# Mutations in a minibinder against an HxlR family regulator

The target was an HxlR family transcriptional regulator from Actinomycetes.

Target sequence: MDTALEGASPSWAATYRRDCPSRTVIEVLANKWALYVLGALRRYDRPMRFNELRRLLDGITQKMLTQTLRALERDGLVSRTVYPTVPPRVEYGLTELGVGAGQLTSAIAEWSAENAQKIATARRAFDGRATVEPAPLQ

Starting binder sequence: MSEEELRRIFALPMVERIAAVRRAIASLGDSPEGRRLRDDLEDYLQYLEDAEDDENRRFARIVRRQSQ

This is the structural model for those sequences.
């Protein structure tokens, strides 16, 4: 029987340590353009071209999309494939690891859609609350 | 633009290929066929420019190590 420390699953608190390997994954998923790219590739369930992604992701610049795809490829979540057609065709798709990350982005999108009205209501209540200031001292 | 002409462009060394692809993009009209080819060439140009940038980064890292 392993010691309790060796046999125990890491707690979620260990995930927040600076040296935890899973913190890098959290940082990828905290990047909104990475979430949007993963979500688009997951939702359409097919490889996509650069200009297809750029047109879907309203407001992204070419530089930001290039950097995002490079980071996702470096992290093994997206693969880039070059086909020897005329002209050559470059496609970006999810890796097996990227499918898992894409499922997380789908869960975020689903939760967001389901709760958007509740959040909007809370925002209106917050923005409309009266500010109570103490009377000035004389 | 013919398939043979495009194949000649794609066989060029990278720096010459980037320049040739840019010229090809600039020469296309606004027909449906021209717009589709422009879209394809723009995707390829982005790939080439990213690959060139990546090669430049590797070269810069090599030079820094040698100068230490």
């Amino acid at each position: 029987m392993d010691t309790a420390l060796e046999g125990a699953s890491p707690s979620w608190a260990a995930t927040y340590r600076r040296d935890c390997p899973s913190r890098t994954v959290i940082e990828v998923l905290a990047n909104k353009w990475a979430l949007y790219v993963l979500g688009a590739l997951r939702r359409y369930d097919r490889p996509m071209r650069f200009n297809e992604l750029r047109r879907l992701l309203d407001g992204i610049t070419q530089k930001m999309l290039t950097q995002t795809l490079r980071a996702l490829e470096r992290d093994g979540l997206v693969s880039r494939t070059v086909y020897p057609t005329v002209p050559p065709r470059v496609e970006y798709g999810l890796t097996e690891l990227g499918v898992g990350a894409g499922q997380l982005t789908s869960a975020i999108a689903e939760w967001s859609a389901e709760n958007a009205q509740k959040i909007a209501t809370a925002r209106r209540a917050f923005d409309g609350r009266a500010t109570v200031e103490p009377a000035p001292l004389q | 633009m013919s398939e043979e002409e495009l194949r000649r462009i794609f066989a060029l060394p990278m720096v010459e290929r980037i320049a040739a692809v840019r010229r090809a993009i600039a020469s296309l009209g606004d027909s449906p066929e021209g717009r589709r080819l422009r879209d394809d060439l723009e995707d390829y140009l982005q790939y080439l420019e990213d690959a060139e940038d990546d090669e430049n980064r590797r070269f810069a890292r090599i030079v820094r190590r040698q100068s230490q």

Every structure and binding outcome here came from a computational prediction, and none was measured in an experiment.

Variant 1. The starting design, as the first incumbent, received Q46L and E49Y in helix 3. Gln46 had rested against the target's Phe50 and hydrogen-bonded to Thr66 and Tyr92, while Glu49 had only grazed Gln62. The pair was computed to be unfavorable. Leu46 lay against Phe50 and Gln62 but could not form the hydrogen bonds, and Tyr49 found no steady partner. The binder's Asp50 also left Thr66, so a looser hold on that threonine may have contributed.

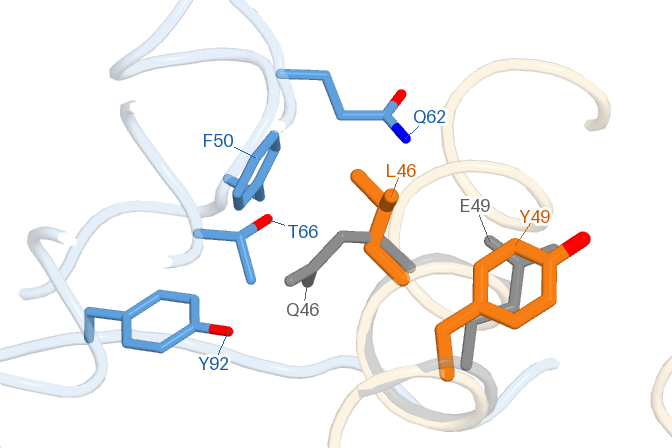
Q46L and E49Y near target Phe50, Gln62, Thr66 and Tyr92, with old side chains in gray, new ones in orange and target residues in blue. Only one of the repeated predictions is pictured each time, with dashes for its possible hydrogen bonds; the text follows the consensus of the predictions, so the two can differ.

Variant 2. D39A and E49D altered two acidic residues of helix 3. Asp39 had formed salt bridges with the target's Arg49 and Arg55 and a hydrogen bond with Asn51, whereas Glu49 had hardly reached Gln62. This variant was computed to be strongly unfavorable. Neither new residue held a steady contact. The missing carboxylate at 39 seemed the likelier cause, since alanine offered the arginines no complementary charge.

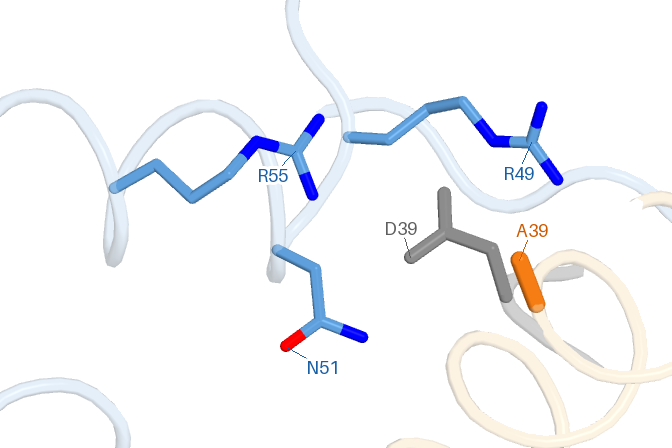
D39A beside the target's Arg49, Asn51 and Arg55.

Variant 3. E3F in helix 1 came with D43S in helix 3. Glu3 had leaned on the target's Val86. Asp43 had nestled against target Arg49 and Asn51, with a salt bridge to the first and a hydrogen bond to the backbone of the second. The computed result was unfavorable. Phe3 still met Val86, but Ser43 only brushed its neighbors, and the binder's Asp53 lost its salt bridge to target Arg70. Serine was probably too short to replace aspartate here.

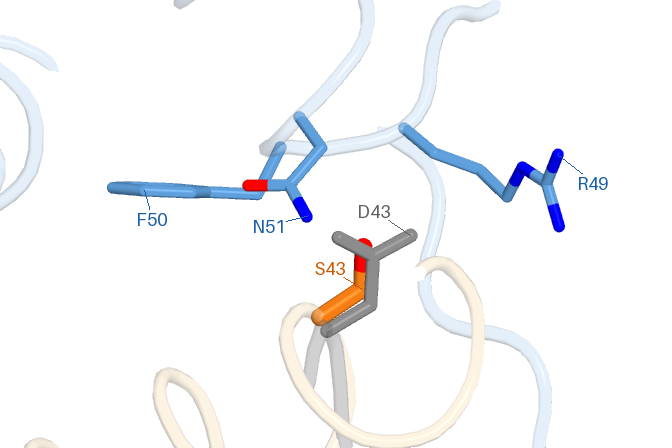
D43S with target residues Arg49, Phe50 and Asn51.

Variant 4. F10L in helix 1 was paired with E42S in helix 3. Phe10 had covered the target loop of Val86, Pro87 and Pro88, and Glu42 had made marginal contact with target Asn51. Computed to be favorable, this variant became the incumbent, and both mutations were carried forward. Leu10 retained Val86 and Pro88, while Ser42 hydrogen-bonded to Asn51. An easier fit against the nonpolar loop, the new bond, or both could have accounted for the gain.

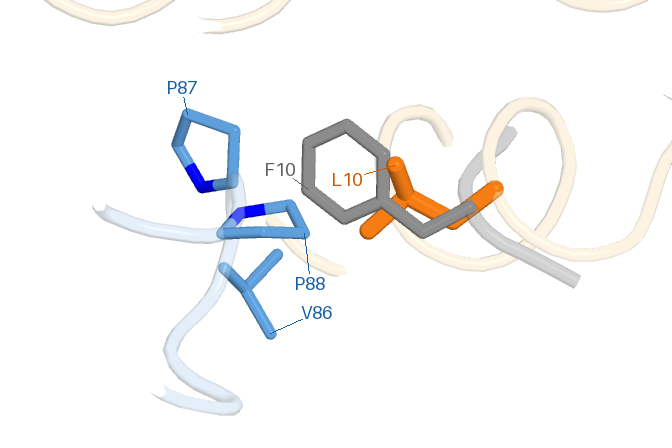
F10L against the target's Val86, Pro87 and Pro88.

Variant 5. Next came E3L and R57Q. In the incumbent, Glu3 had only skimmed the target's Val86, and Arg57 of helix 3 had sat near the like-charged target Arg70. The combination was computed to be unfavorable. Leu3 settled onto Val86 and Gln57 removed the apparent repulsion, both seemingly helpful changes. The binder's Ser42 did lose its bond to target Asn51, but the contacts otherwise left the result unexplained.

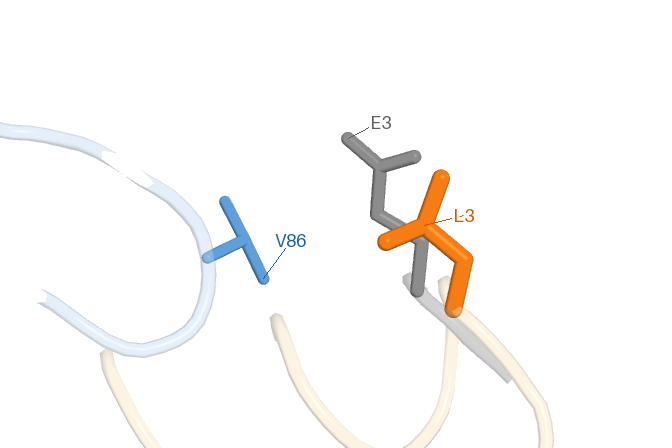
E3L next to target Val86.

Variant 6. D39E and Y44Q both fell in helix 3. Asp39 had engaged the target's Arg49, Asn51 and Arg55, and Tyr44 had lain against Pro88. Together they were computed to be highly unfavorable. Glu39 kept only the Arg55 salt bridge, and Gln44 touched Pro87 and Pro88. Elsewhere the binder's Asp54 gained a salt bridge to target Arg70, but Leu10 came off the loop and Ser42 lost its hydrogen bond. Aromatic rings pair well with proline, so Tyr44 may have steadied the surrounding packing.

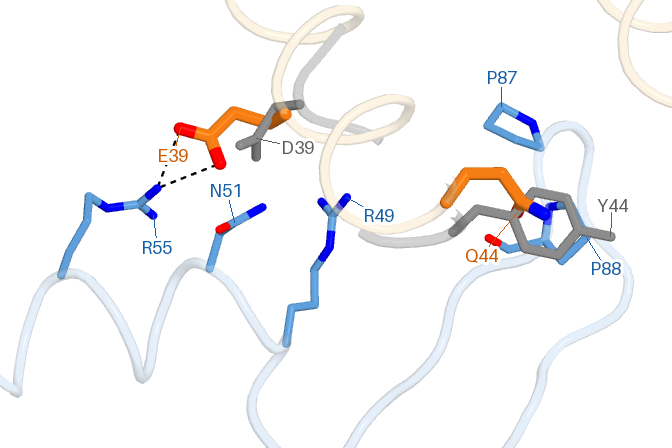
D39E and Y44Q among target Arg49, Asn51, Arg55, Pro87 and Pro88.

Variant 7. L6P in helix 1 accompanied D40E in helix 3. Leu6 had contacted the target's Val86, while Asp40 had paired with Arg49 and rested on Pro87. The effect was computed to be very unfavorable. Pro6 still reached Val86, but the binder's Arg7 no longer did, and Glu40 scarcely met either former partner. Proline, lacking a backbone amide hydrogen, may have distorted the helix, and the longer acid may have misplaced its charge.

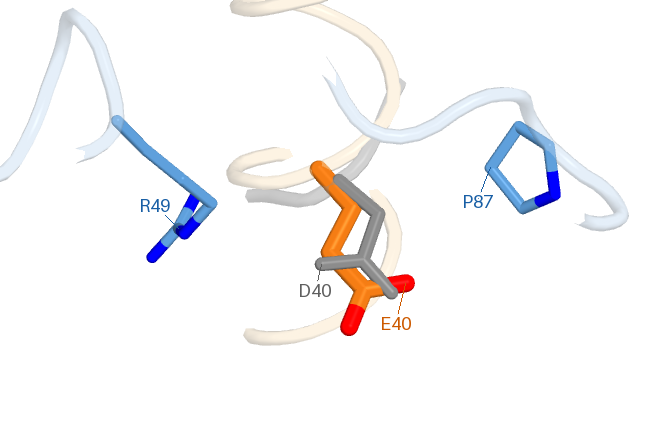
D40E with the target's Arg49 and Pro87.

Variant 8. L10F restored the original phenylalanine, alongside Q46A. Leu10 had touched target Val86 and Pro88, and Gln46 had lain against Phe50 and Gln62 while hydrogen-bonding to Thr66. This pair was computed to be markedly unfavorable. Phe10 regained Pro87 and the binder's Glu49 bonded to Gln62, but Ala46 kept only Phe50 and Ser42 lost its hydrogen bond. Alanine plausibly left its site underfilled, although the reversion could have shared the cost.

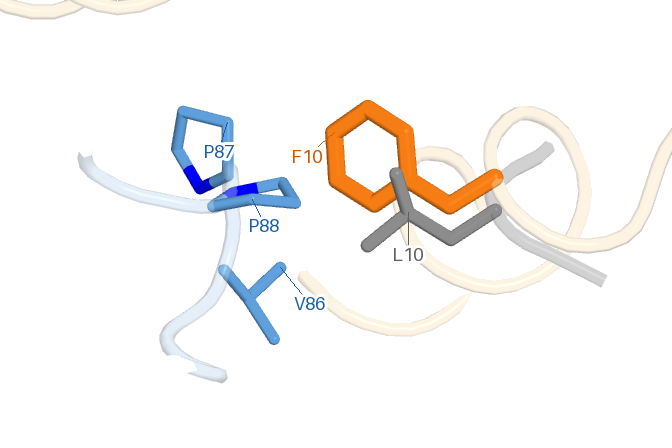
L10F beside target Val86, Pro87 and Pro88.

Variant 9. Helix 3 received D43R and D53E. Asp43 had held the target's Arg49 and Asn51, and Asp53 had formed a salt bridge with Arg70. The computed outcome was strongly unfavorable. The binder shifted on the target, with Arg43 now meeting Phe50 and Val90 and hydrogen-bonding to Thr66. Glu53 had no lasting contact, and binder residues Asp39, Leu41 and Ser42 each lost an interaction. A long, positive side chain facing Arg49 probably drove the rearrangement.

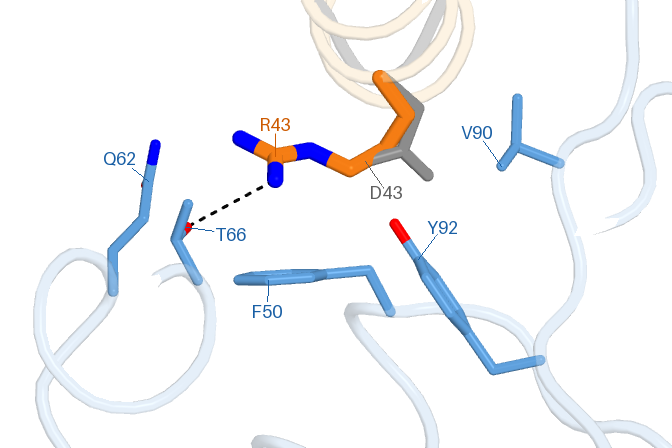
D43R, with the old binder overlaid on the new pose, near target Phe50, Gln62, Thr66, Val90 and Tyr92.

Variant 10. L41I and Y44V replaced two helix 3 residues that had sat on the target's Pro87 and Pro88, respectively. They were computed to be highly unfavorable. The binder could no longer be placed reliably, so no new contacts could be read. Both replacements branch close to the backbone and favor helices less than leucine does, which may have compounded the loss of the tyrosine ring.

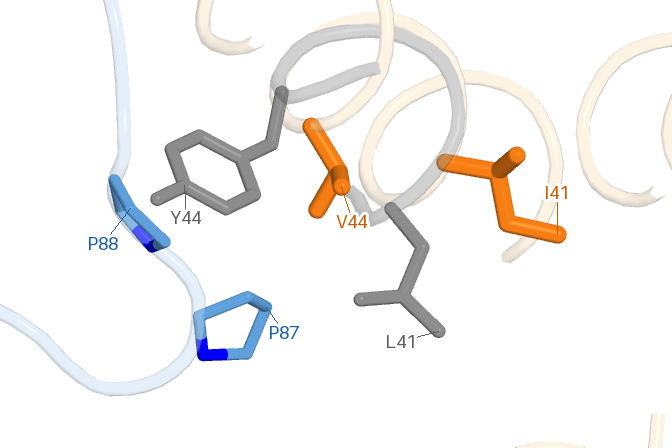
Y44V and L41I with target Pro87 and Pro88.

Variant 11. L10Y was combined with R57T. Leu10 had rested on the target's Val86 and Pro88, and Arg57 had stood close to Arg70. Relative to the incumbent, the change was computed to be very unfavorable. Tyr10 spanned Val86, Pro87 and Pro88, but the binder's Arg7 lost Val86, and Thr57 made no consistent contact. The larger ring may have crowded helix 1, though its effect could not be separated from that of R57T.

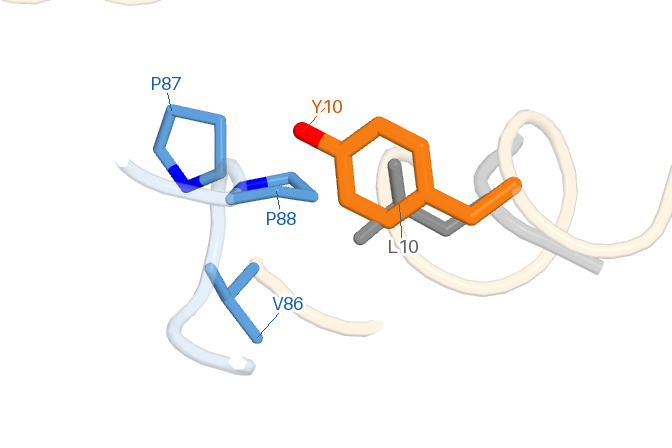
L10Y at the target's Val86, Pro87 and Pro88.

Variant 12. L37D and Y47L were made in helix 3. Leu37 had just reached target Pro87, while Tyr47 had covered the strand residues Arg80, Val82 and Val90. These mutations were computed to be strongly unfavorable. Leu47 kept all three partners and Asp37 had none. The binder's Asp39 and Ser42 lost their bonds to target Asn51, and its Asp50 left Thr66. Either a smaller side chain at 47 or a charge at formerly nonpolar 37 could have unsettled the helix.

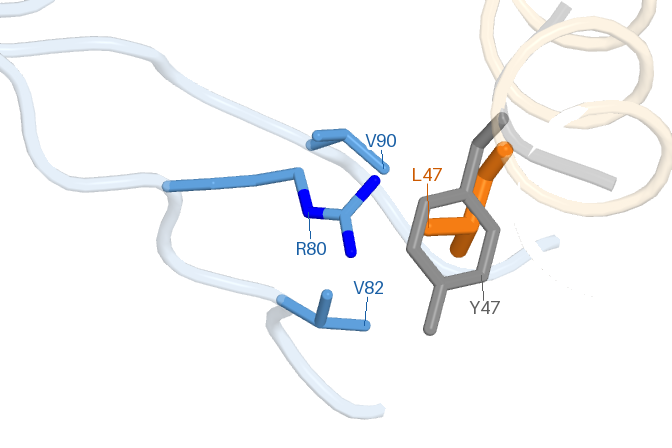
Y47L over target Arg80, Val82 and Val90.

Variant 13. Q46Y and D53Y introduced two tyrosines. Gln46 had contacted the target's Phe50, Gln62 and Thr66, and Asp53 had paired with Arg70. The exchange was computed to be roughly neutral, and the incumbent stayed. Tyr46 lay against Phe50 and Gln62 without the Thr66 hydrogen bond, Tyr53 leaned on Arg70, and the binder's Asp50 lost touch with Thr66. Broad aromatic surfaces perhaps compensated for the missing polar interactions.

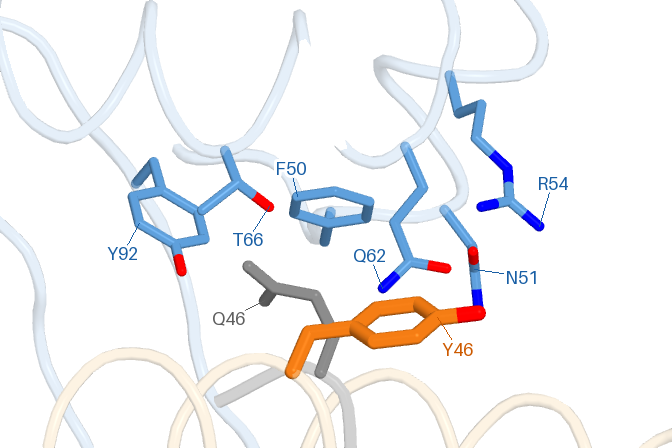
Q46Y among target residues including Phe50, Gln62, Thr66 and Tyr92.

Variant 14. Y44L was tried with R57Q. Tyr44 had pressed on the target's Pro88, and Arg57 had neighbored Arg70. The variant was computed to be markedly unfavorable. Leu44 still touched Pro88 and Gln57 had no stable partner, while the binder's Leu10 lost target Val86 and its Ser42 lost the bond to Asn51. This again suggested a need for the ring at 44, although R57Q had also appeared in an earlier unfavorable pair.

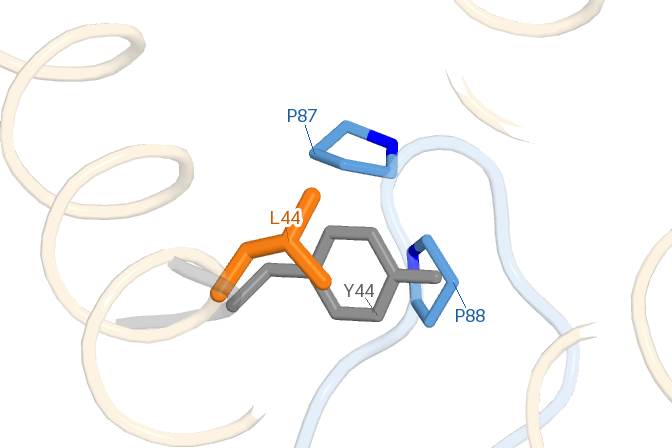
Y44L beside the target's Pro87 and Pro88.

Variant 15. L41A and Y47F changed residues that had rested, respectively, on target Pro87 and on Arg80, Val82 and Val90. The computed effect was unfavorable. Phe47 preserved the ring's contacts, but Ala41 hardly reached Pro87. The binder's Leu6 picked up that proline, and its Asp53 lost the salt bridge to target Arg70. Reduced nonpolar bulk at 41 was the more visible explanation, though the tyrosine hydroxyl might also have mattered.

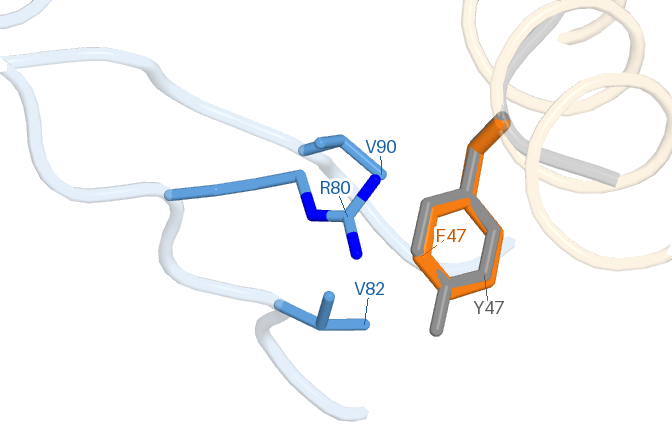
Y47F against target Arg80, Val82 and Val90.

Variant 16. D39E returned, now with D43N. Both aspartates had formed salt bridges with the target's Arg49 and hydrogen bonds with Asn51, and Asp39 had also paired with Arg55. The combination was computed to be favorable, and both mutations passed into a new incumbent. Glu39 kept only Arg55. Asn43 stayed against Arg49 and Asn51 and hydrogen-bonded to the backbone of target Phe50 and Asn51. An amide can both donate and accept hydrogen bonds, which may have suited that backbone while the binder's Asp40 still balanced Arg49. Neither mutation was tested alone.

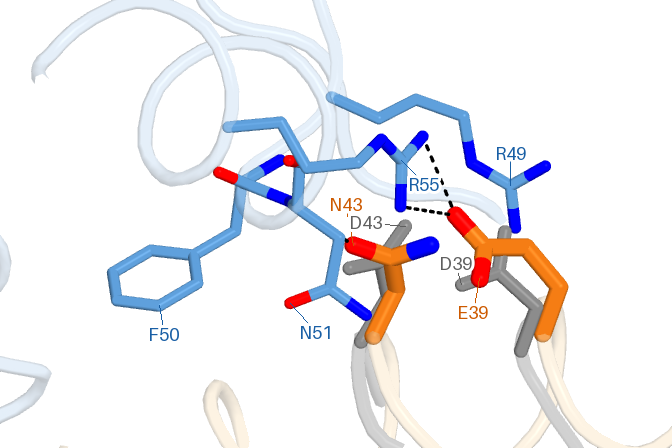
D43N and D39E with target Arg49, Phe50, Asn51 and Arg55.

Variant 17. L10R and Y47H were applied to this incumbent, in which Leu10 had touched the target's Val86, Pro87 and Pro88, and Tyr47 had covered Arg80, Val82 and Val90. They were computed to be strongly unfavorable. Arg10 retained only Pro88, while His47 hydrogen-bonded to Arg80 and kept both valines. The binder's Leu37 gained Pro87 as its Tyr44 lost it. A charged side chain and a smaller, more polar ring probably matched these largely nonpolar surfaces poorly.

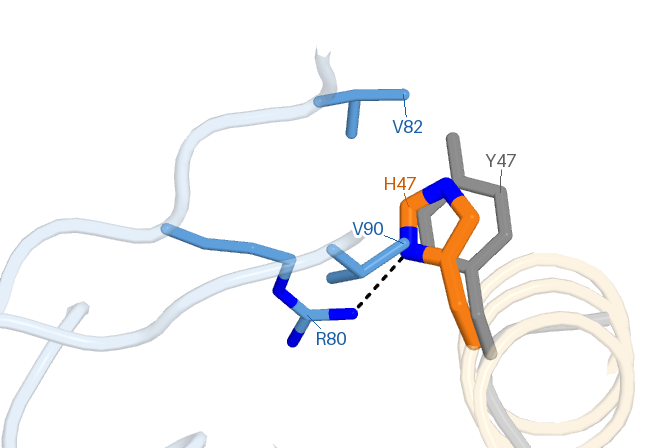
Y47H near the target's Arg80, Val82 and Val90.

The best design overall was variant 16, carrying F10L, D39E, E42S and D43N. It was computed to be far more favorable than the start, and its interface was predicted with confidence.

Final binder sequence: MSEEELRRILALPMVERIAAVRRAIASLGDSPEGRRLREDLSNYLQYLEDAEDDENRRFARIVRRQSQ

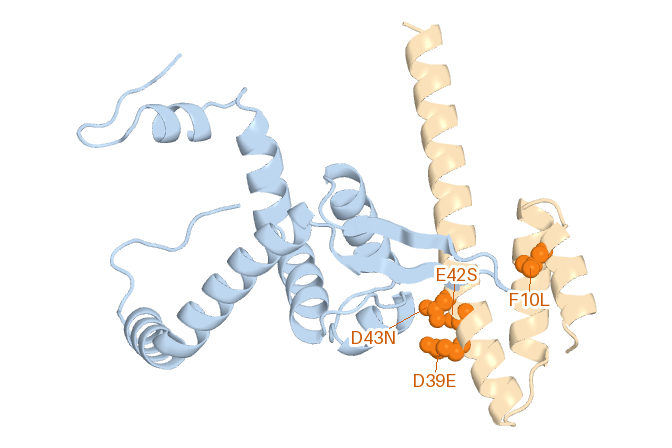
The whole final complex, with the target in pale blue, the binder in pale orange and side chains that differ from the start as orange spheres.

Because mutations came in pairs, preferences at single positions remained inferences. The predictions favored nonpolar cover for the target's Val86 to Pro88 loop, supplied by leucines at binder positions 6, 10 and 41 and a tyrosine at 44, with another tyrosine at 47 over the target's strands. Around target Arg49 to Arg55, they favored an acid at 39, the short aspartate at 40 and a compact hydrogen-bonding residue at 43, with Glu39 and Asn43 the best combination tried. Binder position 46 appeared to need a sizable side chain with a polar group, either glutamine or tyrosine. Acids at 50 and 53 complemented target Arg70, although 50 was never varied and tyrosine was tolerated at 53 alongside Tyr46.

The predictions disfavored variants with alanine at 39, 41 or 46, serine or arginine at 43, proline at 6, a charge at 10 or 37, or no aromatic ring at 44 or 47. No variant replacing the binder's Arg57 was favored either, despite the like charge near it.